# Editing a nanobody against a Chloroflexota HAD family hydrolase

The starting design was a nanobody (VHH) with this sequence: EVQLVESGGGLVQPGGSLRLSCAASGFTVIEYIMSWVRQAPGKGLEWVSYISDYDGITNYADSVKGRFTISRDNSKNTLYLQMNSLRAEDTASYYCARVDRFQPGGVVWGQGTLVTVSS

Its target was a HAD family hydrolase from Chloroflexota: MNIYFDCDYTLITWDGKLRPKVEDTFRKLKEDGHDIYVWSGVGIRWLEVRRHNLEQYVTDCFHKPLFDYERKMQEFGIDPRPDIIVDDYLEITRFFGGIRITPYVYEKLDDRDMDKVYQFISSVSSNQRPDFTLNS

Structure prediction before any mutation:
């Protein structure tokens, strides 16, 4: 699947500290055969991806649509389309489908929401894989 | 001009309650992540609670969870912190802060209000 992660308050704090378990989650998602994208309303965030040594896991970075989503997807040249998004902003998760994560504004070293994100994505992709086609 | 003005601090006995207010001007509170951060005498800053823009998801530091409640009144453009079961370790200056989802690192701070919990 093509999995899109918001940057600010999803992956990093207001002052740029990495949320716990991001690298571990990205590594496991890549091992499961997913492609990872980072998008942000601020702009293209390759600098933040590199600052946290995540570039090996990230397929591409895009400018995130904040409104008029379908038209902005074309305008920003976003391809492939997201299969699942992970974002702390509810409206966009409702539009594209995905996981609304609790905003990570200040450093909280016992935050484990990224583990929950991995568990959810793993559950959804297992149900959609040919090897896991349900008998019912 | 963007301003945050805290009020409601004071002296209170252990086990007591206080309600802090943060009156905002120059911007609309619902459009931003709003937070409370405290600084005990001679200590560093410690975040207390925040409430997300628009849908109002709240988060709390473990030290205050279950005792403190963050809220906002959008008609009054005001952020609140209800503090119950106060302890001596809650003694601090409490700051209201505005966090911009789209301008990371651009936090706006109030002047603070002092809370003293003492018998």
């Amino acid at each position: 699947m093509n999995i899109y992660f918001d940057c600010d308050y999803t992956l990093i704090t207001w002052d740029g500290k990495l949320r716990p378990k991001v690298e571990d989650t990205f590594r496991k998602l890549k091992e499961d055969g997913h492609d990872i994208y980072v998008w942000s309303g601020v702009g293209i965030r390759w600098l933040e991806v590199r600052r946290h040594n995540l570039e090996q896991y990230v397929t591409d970075c895009f400018h995130k649509p904040l409104f008029d989503y379908e038209r902005k997807m074309q305008e920003f040249g976003i391809d492939p389309r997201p299969d699942i998004i992970v974002d702390d902003y509810l409206e966009i998760t409702r539009f594209f489908g995905g996981i609304r994560i609790t905003p990570y504004v200040y450093e909280k070293l016992d935050d484990r929401d990224m583990d929950k994100v991995y568990q959810f994505i793993s559950s959804v992709s297992s149900n959609q894989r040919p090897d896991f086609t349900l008998n019912s | 001009e963007v301003q945050l003005v805290e009020s409601g601090g004071g002296l209170v006995q252990p086990g007591g309650s206080l309600r802090l207010s943060c009156a905002a001007s120059g911007f609309t509170v619902i459009e931003y992540i709003m937070s409370w951060v405290r600084q005990a005498p001679g200590k560093g800053l410690e975040w207390v609670s925040y409430i997300s823009d628009y849908d109002g998801i709240t988060n709390y530091a473990d030290s205050v969870k279950g005792r403190f409640t963050i809220s906002r009144d959008n008609s009054k453009n005001t952020l609140y912190l209800q503090m119950n079961s106060l302890r001596a370790e809650d003694t601090a200056s409490y700051y209201c802060a505005r966090v911009d989802r789209f301008q990371p690192g651009g936090v706006v701070w109030g002047q603070g209000t002092l809370v003293t919990v003492s018998s």

Nothing was measured; all structures and outcomes were computed predictions. Residues are numbered sequentially along each chain, without an antibody scheme.

The nanobody sat against the target loop from Pro103 to Lys108. Binder Ser35, Val37, Trp47 and Tyr50 surrounded target Tyr106, while binder Asp55 and Asp62 formed salt bridges with target Arg100 and Lys108, respectively. CDR3 reached across to target Tyr9, Trp14, Leu66 and Asp88. This design was the first baseline, meaning the best design so far, on which each round's edits were made.

Round 1. Ile33→Tyr/Ser52→Asp/Asp55→Thr altered CDR1 and CDR2. Ile33 had rested against target Tyr9 and Val105, Ser52 had grazed target Arg100 and Pro103, and Asp55 had paired with that arginine and touched target Leu90. Relative to the baseline, the edits were predicted to disfavor complex formation. No reliable pose emerged, although crowding by tyrosine or loss of the salt bridge could have contributed.

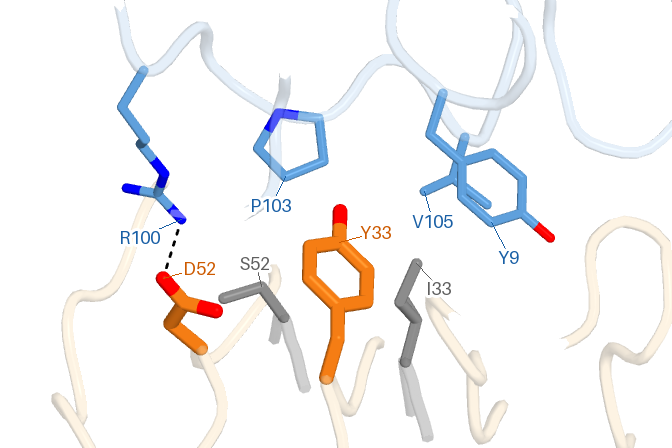
Ile33→Tyr/Ser52→Asp near target Tyr9, Arg100, Pro103 and Val105, with old side chains gray, new ones orange and target residues blue. Dashes in these pictures mark polar contacts in a single prediction; the discussion ignores those that don't recur across predictions.

Round 2. Ser35→Thr added a methyl group to a CDR1 residue hydrogen-bonded to target Tyr106. The swap left the nanobody a weaker predicted binder, with uncertain placement. Since threonine keeps a hydroxyl, the likely problem was limited room beside the target ring.

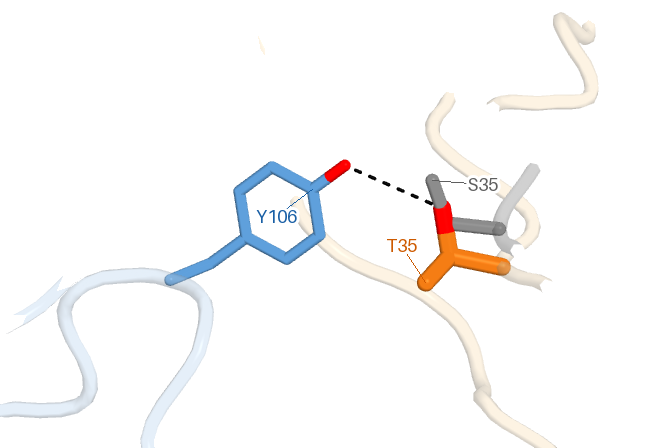
Ser35→Thr beside target Tyr106.

Round 3. Asn59→Asp/Arg101→Gln changed a CDR2 residue that brushed target Thr102 and Pro103, and a CDR3 arginine that lay against target Tyr9 and Tyr89 while pairing with target Asp88. Computed binding came out far weaker than for the baseline. The new contacts could not be assigned, but glutamine cannot form that salt bridge, and the added acid may have compounded the loss.

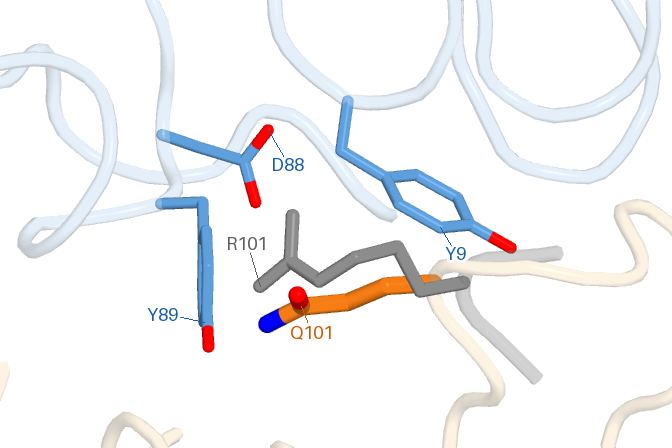
Arg101→Gln among target Tyr9, Asp88 and Tyr89.

Round 4. Tyr50→Gln/Tyr54→Phe/Arg101→Met replaced the same arginine and two CDR2 tyrosines. Tyr50 had hydrogen-bonded to the backbone of target Pro103 and leaned on target Val105 and Tyr106, whereas Tyr54 had only skimmed target Tyr89. The substitutions sharply reduced predicted affinity and gave no dependable pose. Losing the Tyr50 ring or the arginine's charge could each have mattered.

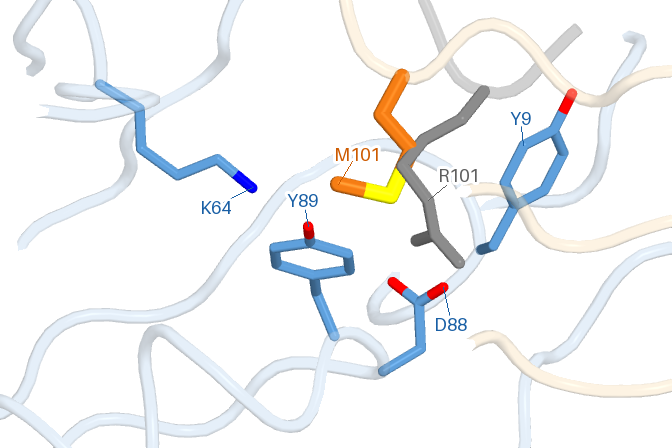
Arg101→Met with target Tyr9, Asp88 and Tyr89.

Round 5. Tyr54→Asp/Pro104→Gly changed the CDR2 tyrosine near target Tyr89 and a CDR3 proline seated against target Asp8 and Val42. In the prediction, the pair seemed to disfavor complex formation. The pose was unresolved; glycine may have loosened CDR3, though its effect was not separable from the aspartate's.

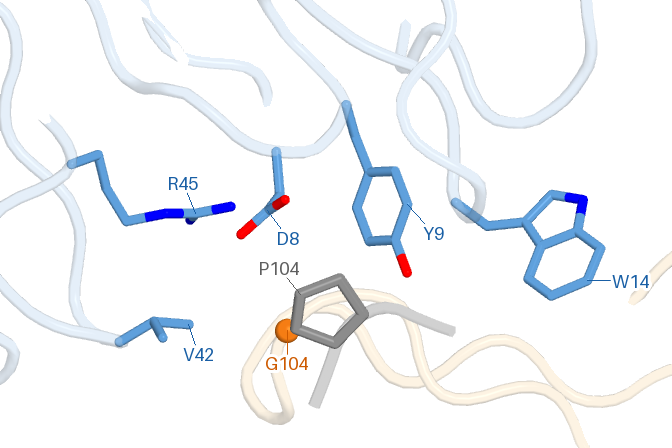
Pro104→Gly near target Asp8, Tyr9, Trp14 and Val42.

Round 6. Ile57→Met lengthened a CDR2 side chain that touched target Arg100. Swapping it in left an about equally good predicted binder, so the baseline stayed. Methionine kept that contact and also reached target Thr102, suggesting room for different hydrophobic shapes.

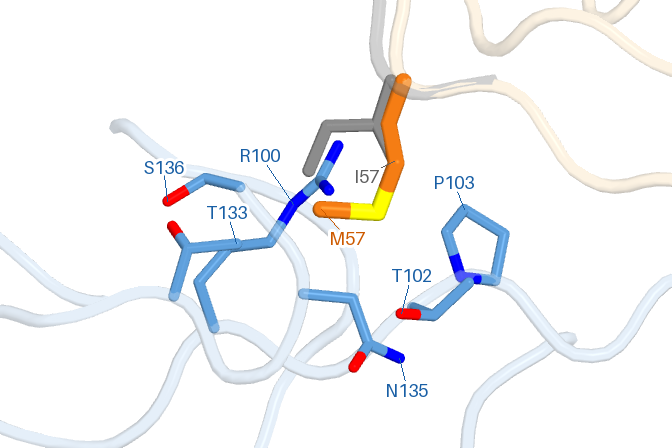
Ile57→Met near target Arg100, Thr102 and Pro103.

Round 7. Arg101→Asn changed only the CDR3 residue that engaged target Tyr9, Asp88 and Tyr89. Modelled binding came out weaker than for the baseline, without a trustworthy pose. Short, neutral asparagine probably could neither span the tyrosines nor complement the acid.

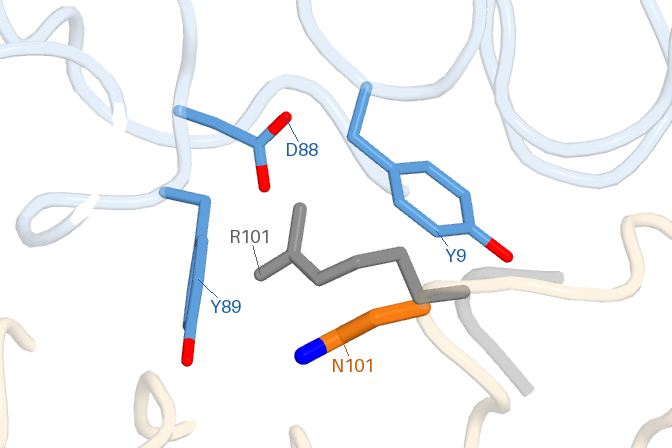
Arg101→Asn among target Tyr9, Asp88 and Tyr89.

Round 8. Pro104→Arg put a long, charged side chain where CDR3 had met target Asp8 and Val42. The substitution was roughly neutral for predicted affinity and was not kept. Arginine found no consistent partner, so the proline's contacts appeared dispensable.

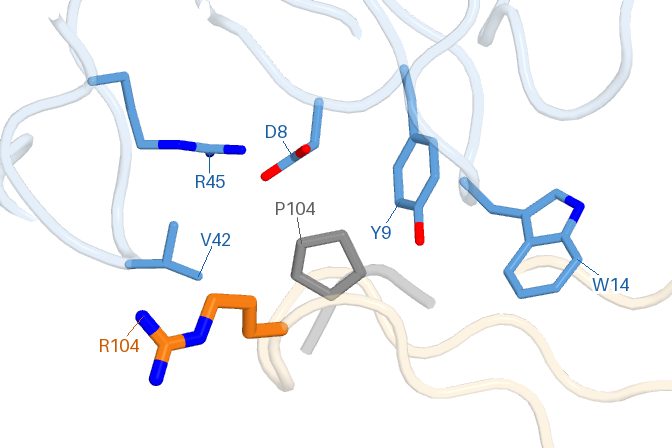
Pro104→Arg near target Asp8, Val42 and Arg45.

Round 9. Ser52→Asp/Ile57→Leu/Asp100→Phe altered two CDR2 residues beside target Arg100 and a CDR3 residue whose backbone hydrogen-bonded to target Tyr9. Relative to the baseline, the set was predicted to strongly disfavor complex formation. With no credible pose, the cause remained open: Asp52 may have buried a charge, or Phe100 may have reshaped CDR3.

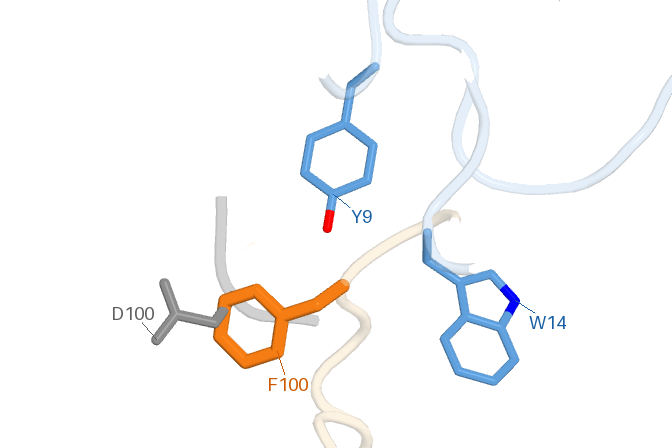
Asp100→Phe near target Tyr9 and Trp14, with the variant laid onto the earlier design's pose.

Round 10. Val99→His replaced a CDR3 residue in contact with target Tyr9 and Val105. The swap made the nanobody a stronger predicted binder and became the baseline. Histidine gave up target Tyr9 but met target Trp14, Val105 and Tyr106, hydrogen-bonding to the last. A polar ring linking two target loops apparently outweighed the loss of a backbone hydrogen bond between binder Gly105 and target Trp14.

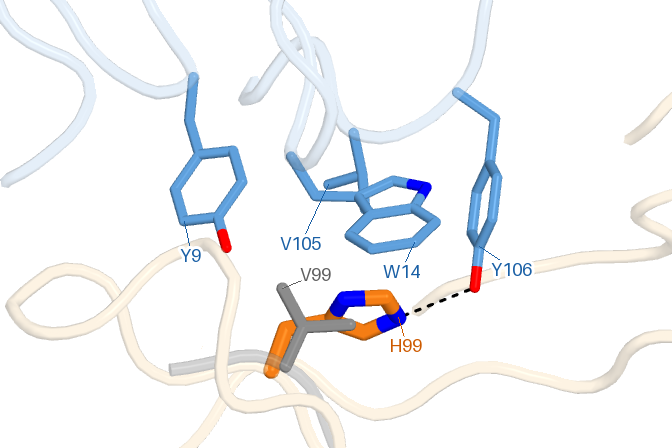
Val99→His among target Tyr9, Trp14, Val105 and Tyr106.

Round 11. Ile57→Phe/Phe102→Met changed the CDR2 contact with target Arg100 and the CDR3 contact with target Leu66. Predicted binding came out stronger than for the baseline, and both edits were carried forward. Phe57 lay against target Thr102 and Pro103, while Met102 kept target Leu66 and added target Gly41. Either the ring's fit against proline or methionine's flexibility might have helped.

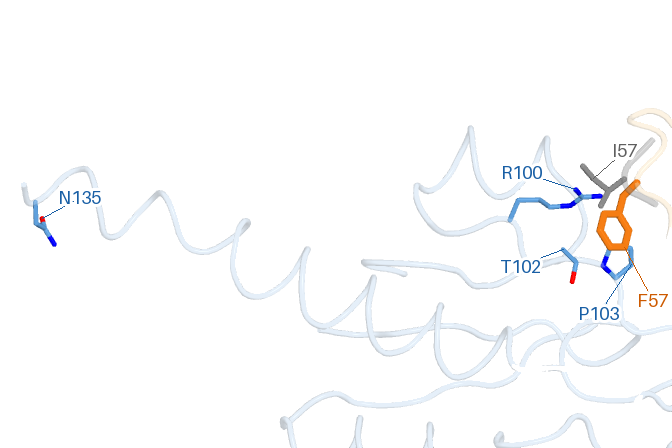
Ile57→Phe near target Arg100, Thr102 and Pro103.

Round 12. Glu31→Asp/Gly106→Ser/Val107→Pro edited CDR1 and CDR3. Only Val107 had made a lasting contact, with target Trp14. The substitutions enhanced predicted affinity, and all three joined the baseline. Pro107 still met that tryptophan and the other two stayed unengaged, so contacts did not explain the gain. Removing glycine and adding proline may have stiffened CDR3 in a useful shape.

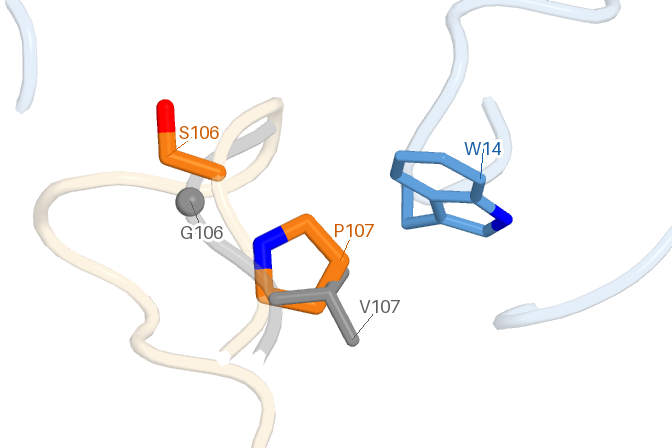
Gly106→Ser/Val107→Pro beside target Trp14.

Round 13. Ile33→Leu moved the branch point of a CDR1 side chain nestled against target Tyr9 and Val105. Relative to the baseline, it seemed to disfavor the modelled complex. Leucine kept both partners, but binder Trp47 and Asn59 lost contact with target Lys108, hinting that a small shape change had shifted the neighboring interface.

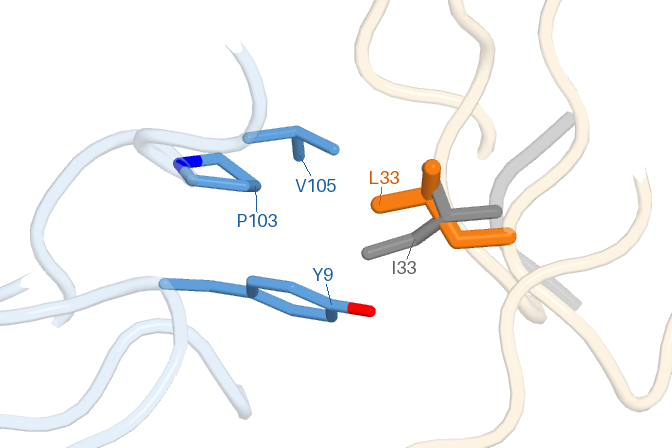
Ile33→Leu near target Tyr9, Pro103 and Val105.

Round 14. Asp55→Thr/Phe57→Tyr/Pro107→Glu replaced the acid paired with target Arg100, the ring on target Thr102 and Pro103, and the proline on target Trp14. These swaps left a far weaker predicted binder. Tyr57 and Glu107 retained their predecessors' partners, but Thr55 scarcely reached the arginine. The missing salt bridge was a likely cost, as was trading a rigid proline for a flexible acid.

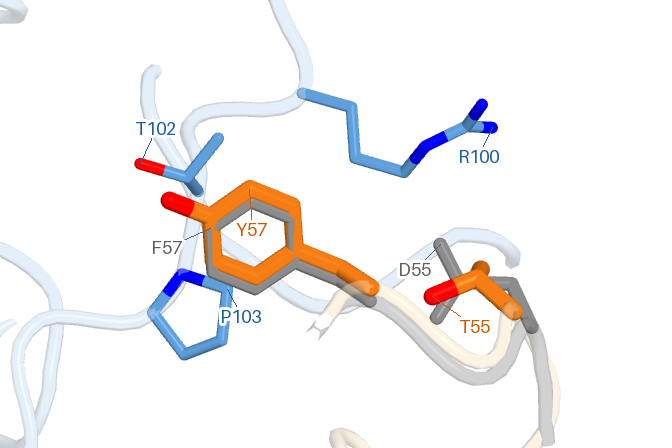
Asp55→Thr/Phe57→Tyr near target Arg100, Thr102 and Pro103.

Round 15. Phe57→Ile restored the original CDR2 residue in place of the ring on target Thr102 and Pro103. Computed binding came out about equal to the baseline, which kept Phe57. Isoleucine returned to target Arg100, binder Ile33 gained target Pro103, and binder Asn59 lost target Lys108. This even trade suggested that Met102 had supplied more of the gain in round 11.

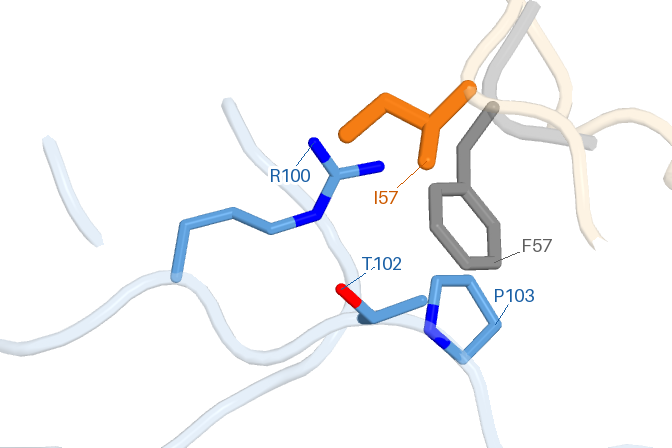
Phe57→Ile near target Arg100, Thr102 and Pro103.

Round 16. Ser52→Ile enlarged a CDR2 residue that lightly touched target Arg100 and Pro103. The substitution reduced predicted affinity. Isoleucine pressed against target Pro103 and binder Trp109 reached target Trp14, but binder Trp47 lost target Lys108. The extra bulk may have tilted the nanobody, adding contacts at the expense of overall fit.

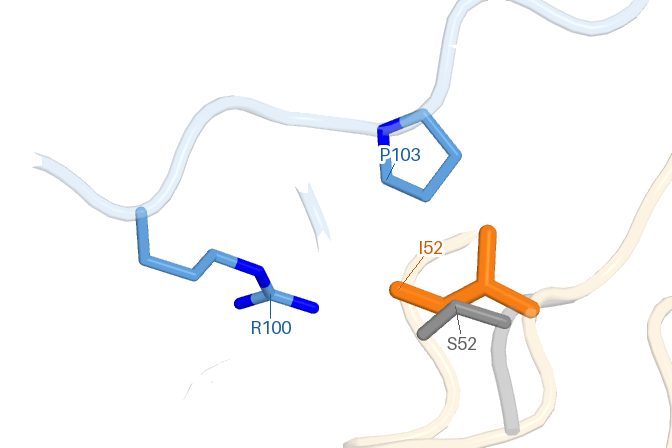
Ser52→Ile beside target Arg100 and Pro103.

Round 17. Ser52→Thr/Met102→Phe changed the same serine and the CDR3 methionine resting on target Gly41 and Leu66. The pair was predicted to strongly disfavor complex formation. Thr52 met target Pro103, and Phe102 kept only target Leu66. Binder Pro104 and Trp109 gained target Tyr9 and Trp14, respectively, but binder Phe57 lost target Pro103, and binder Trp47 and Asn59 lost target Lys108. The resemblance to round 16 implicated branching at position 52, perhaps worsened by the loss of methionine.

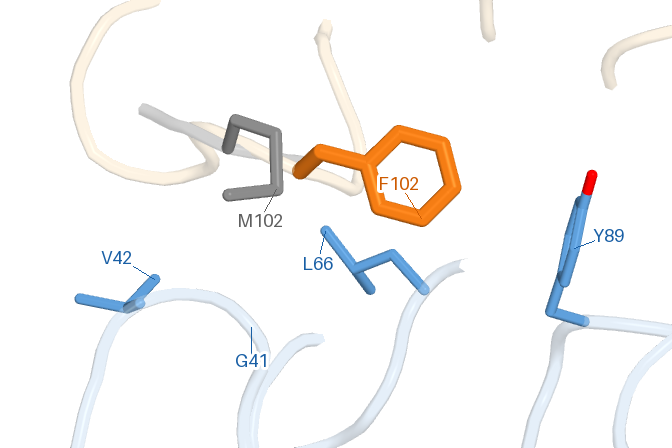
Met102→Phe near target Gly41, Val42, Leu66 and Tyr89.

The best design was the baseline set in round 12, carrying Glu31→Asp/Ile57→Phe/Val99→His/Phe102→Met/Gly106→Ser/Val107→Pro. It was predicted to bind far better than the start, with a confidently modelled interface.

Its sequence was: EVQLVESGGGLVQPGGSLRLSCAASGFTVIDYIMSWVRQAPGKGLEWVSYISDYDGFTNYADSVKGRFTISRDNSKNTLYLQMNSLRAEDTASYYCARHDRMQPGSPVWGQGTLVTVSS

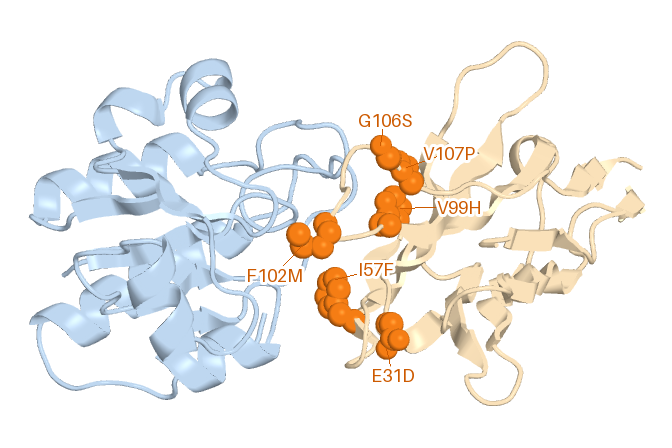
The final complex, with the target pale blue, the binder pale orange and side chains that differ from the start as orange spheres.

For this target, the predictions favored a binder that enclosed target Tyr106 with a small Ser35, nonpolar Val37, aromatic Trp47 and Tyr50, and hydrogen-bonding His99. Around that core they favored complementary charges: binder Arg101 against target Asp88 and, judging only from combined edits, binder Asp55 against target Arg100. They preferred isoleucine at binder position 33 and probably flexible methionine at 102, while Asp31, Ser106 and Pro107 were supported only as a group.

Binder position 57 accepted several hydrophobic side chains, and 104 tolerated arginine. The changes the predictions argued against were enlarging binder Ser35 or Ser52, reshaping Ile33, and neutralizing Arg101 or, less certainly, Asp55.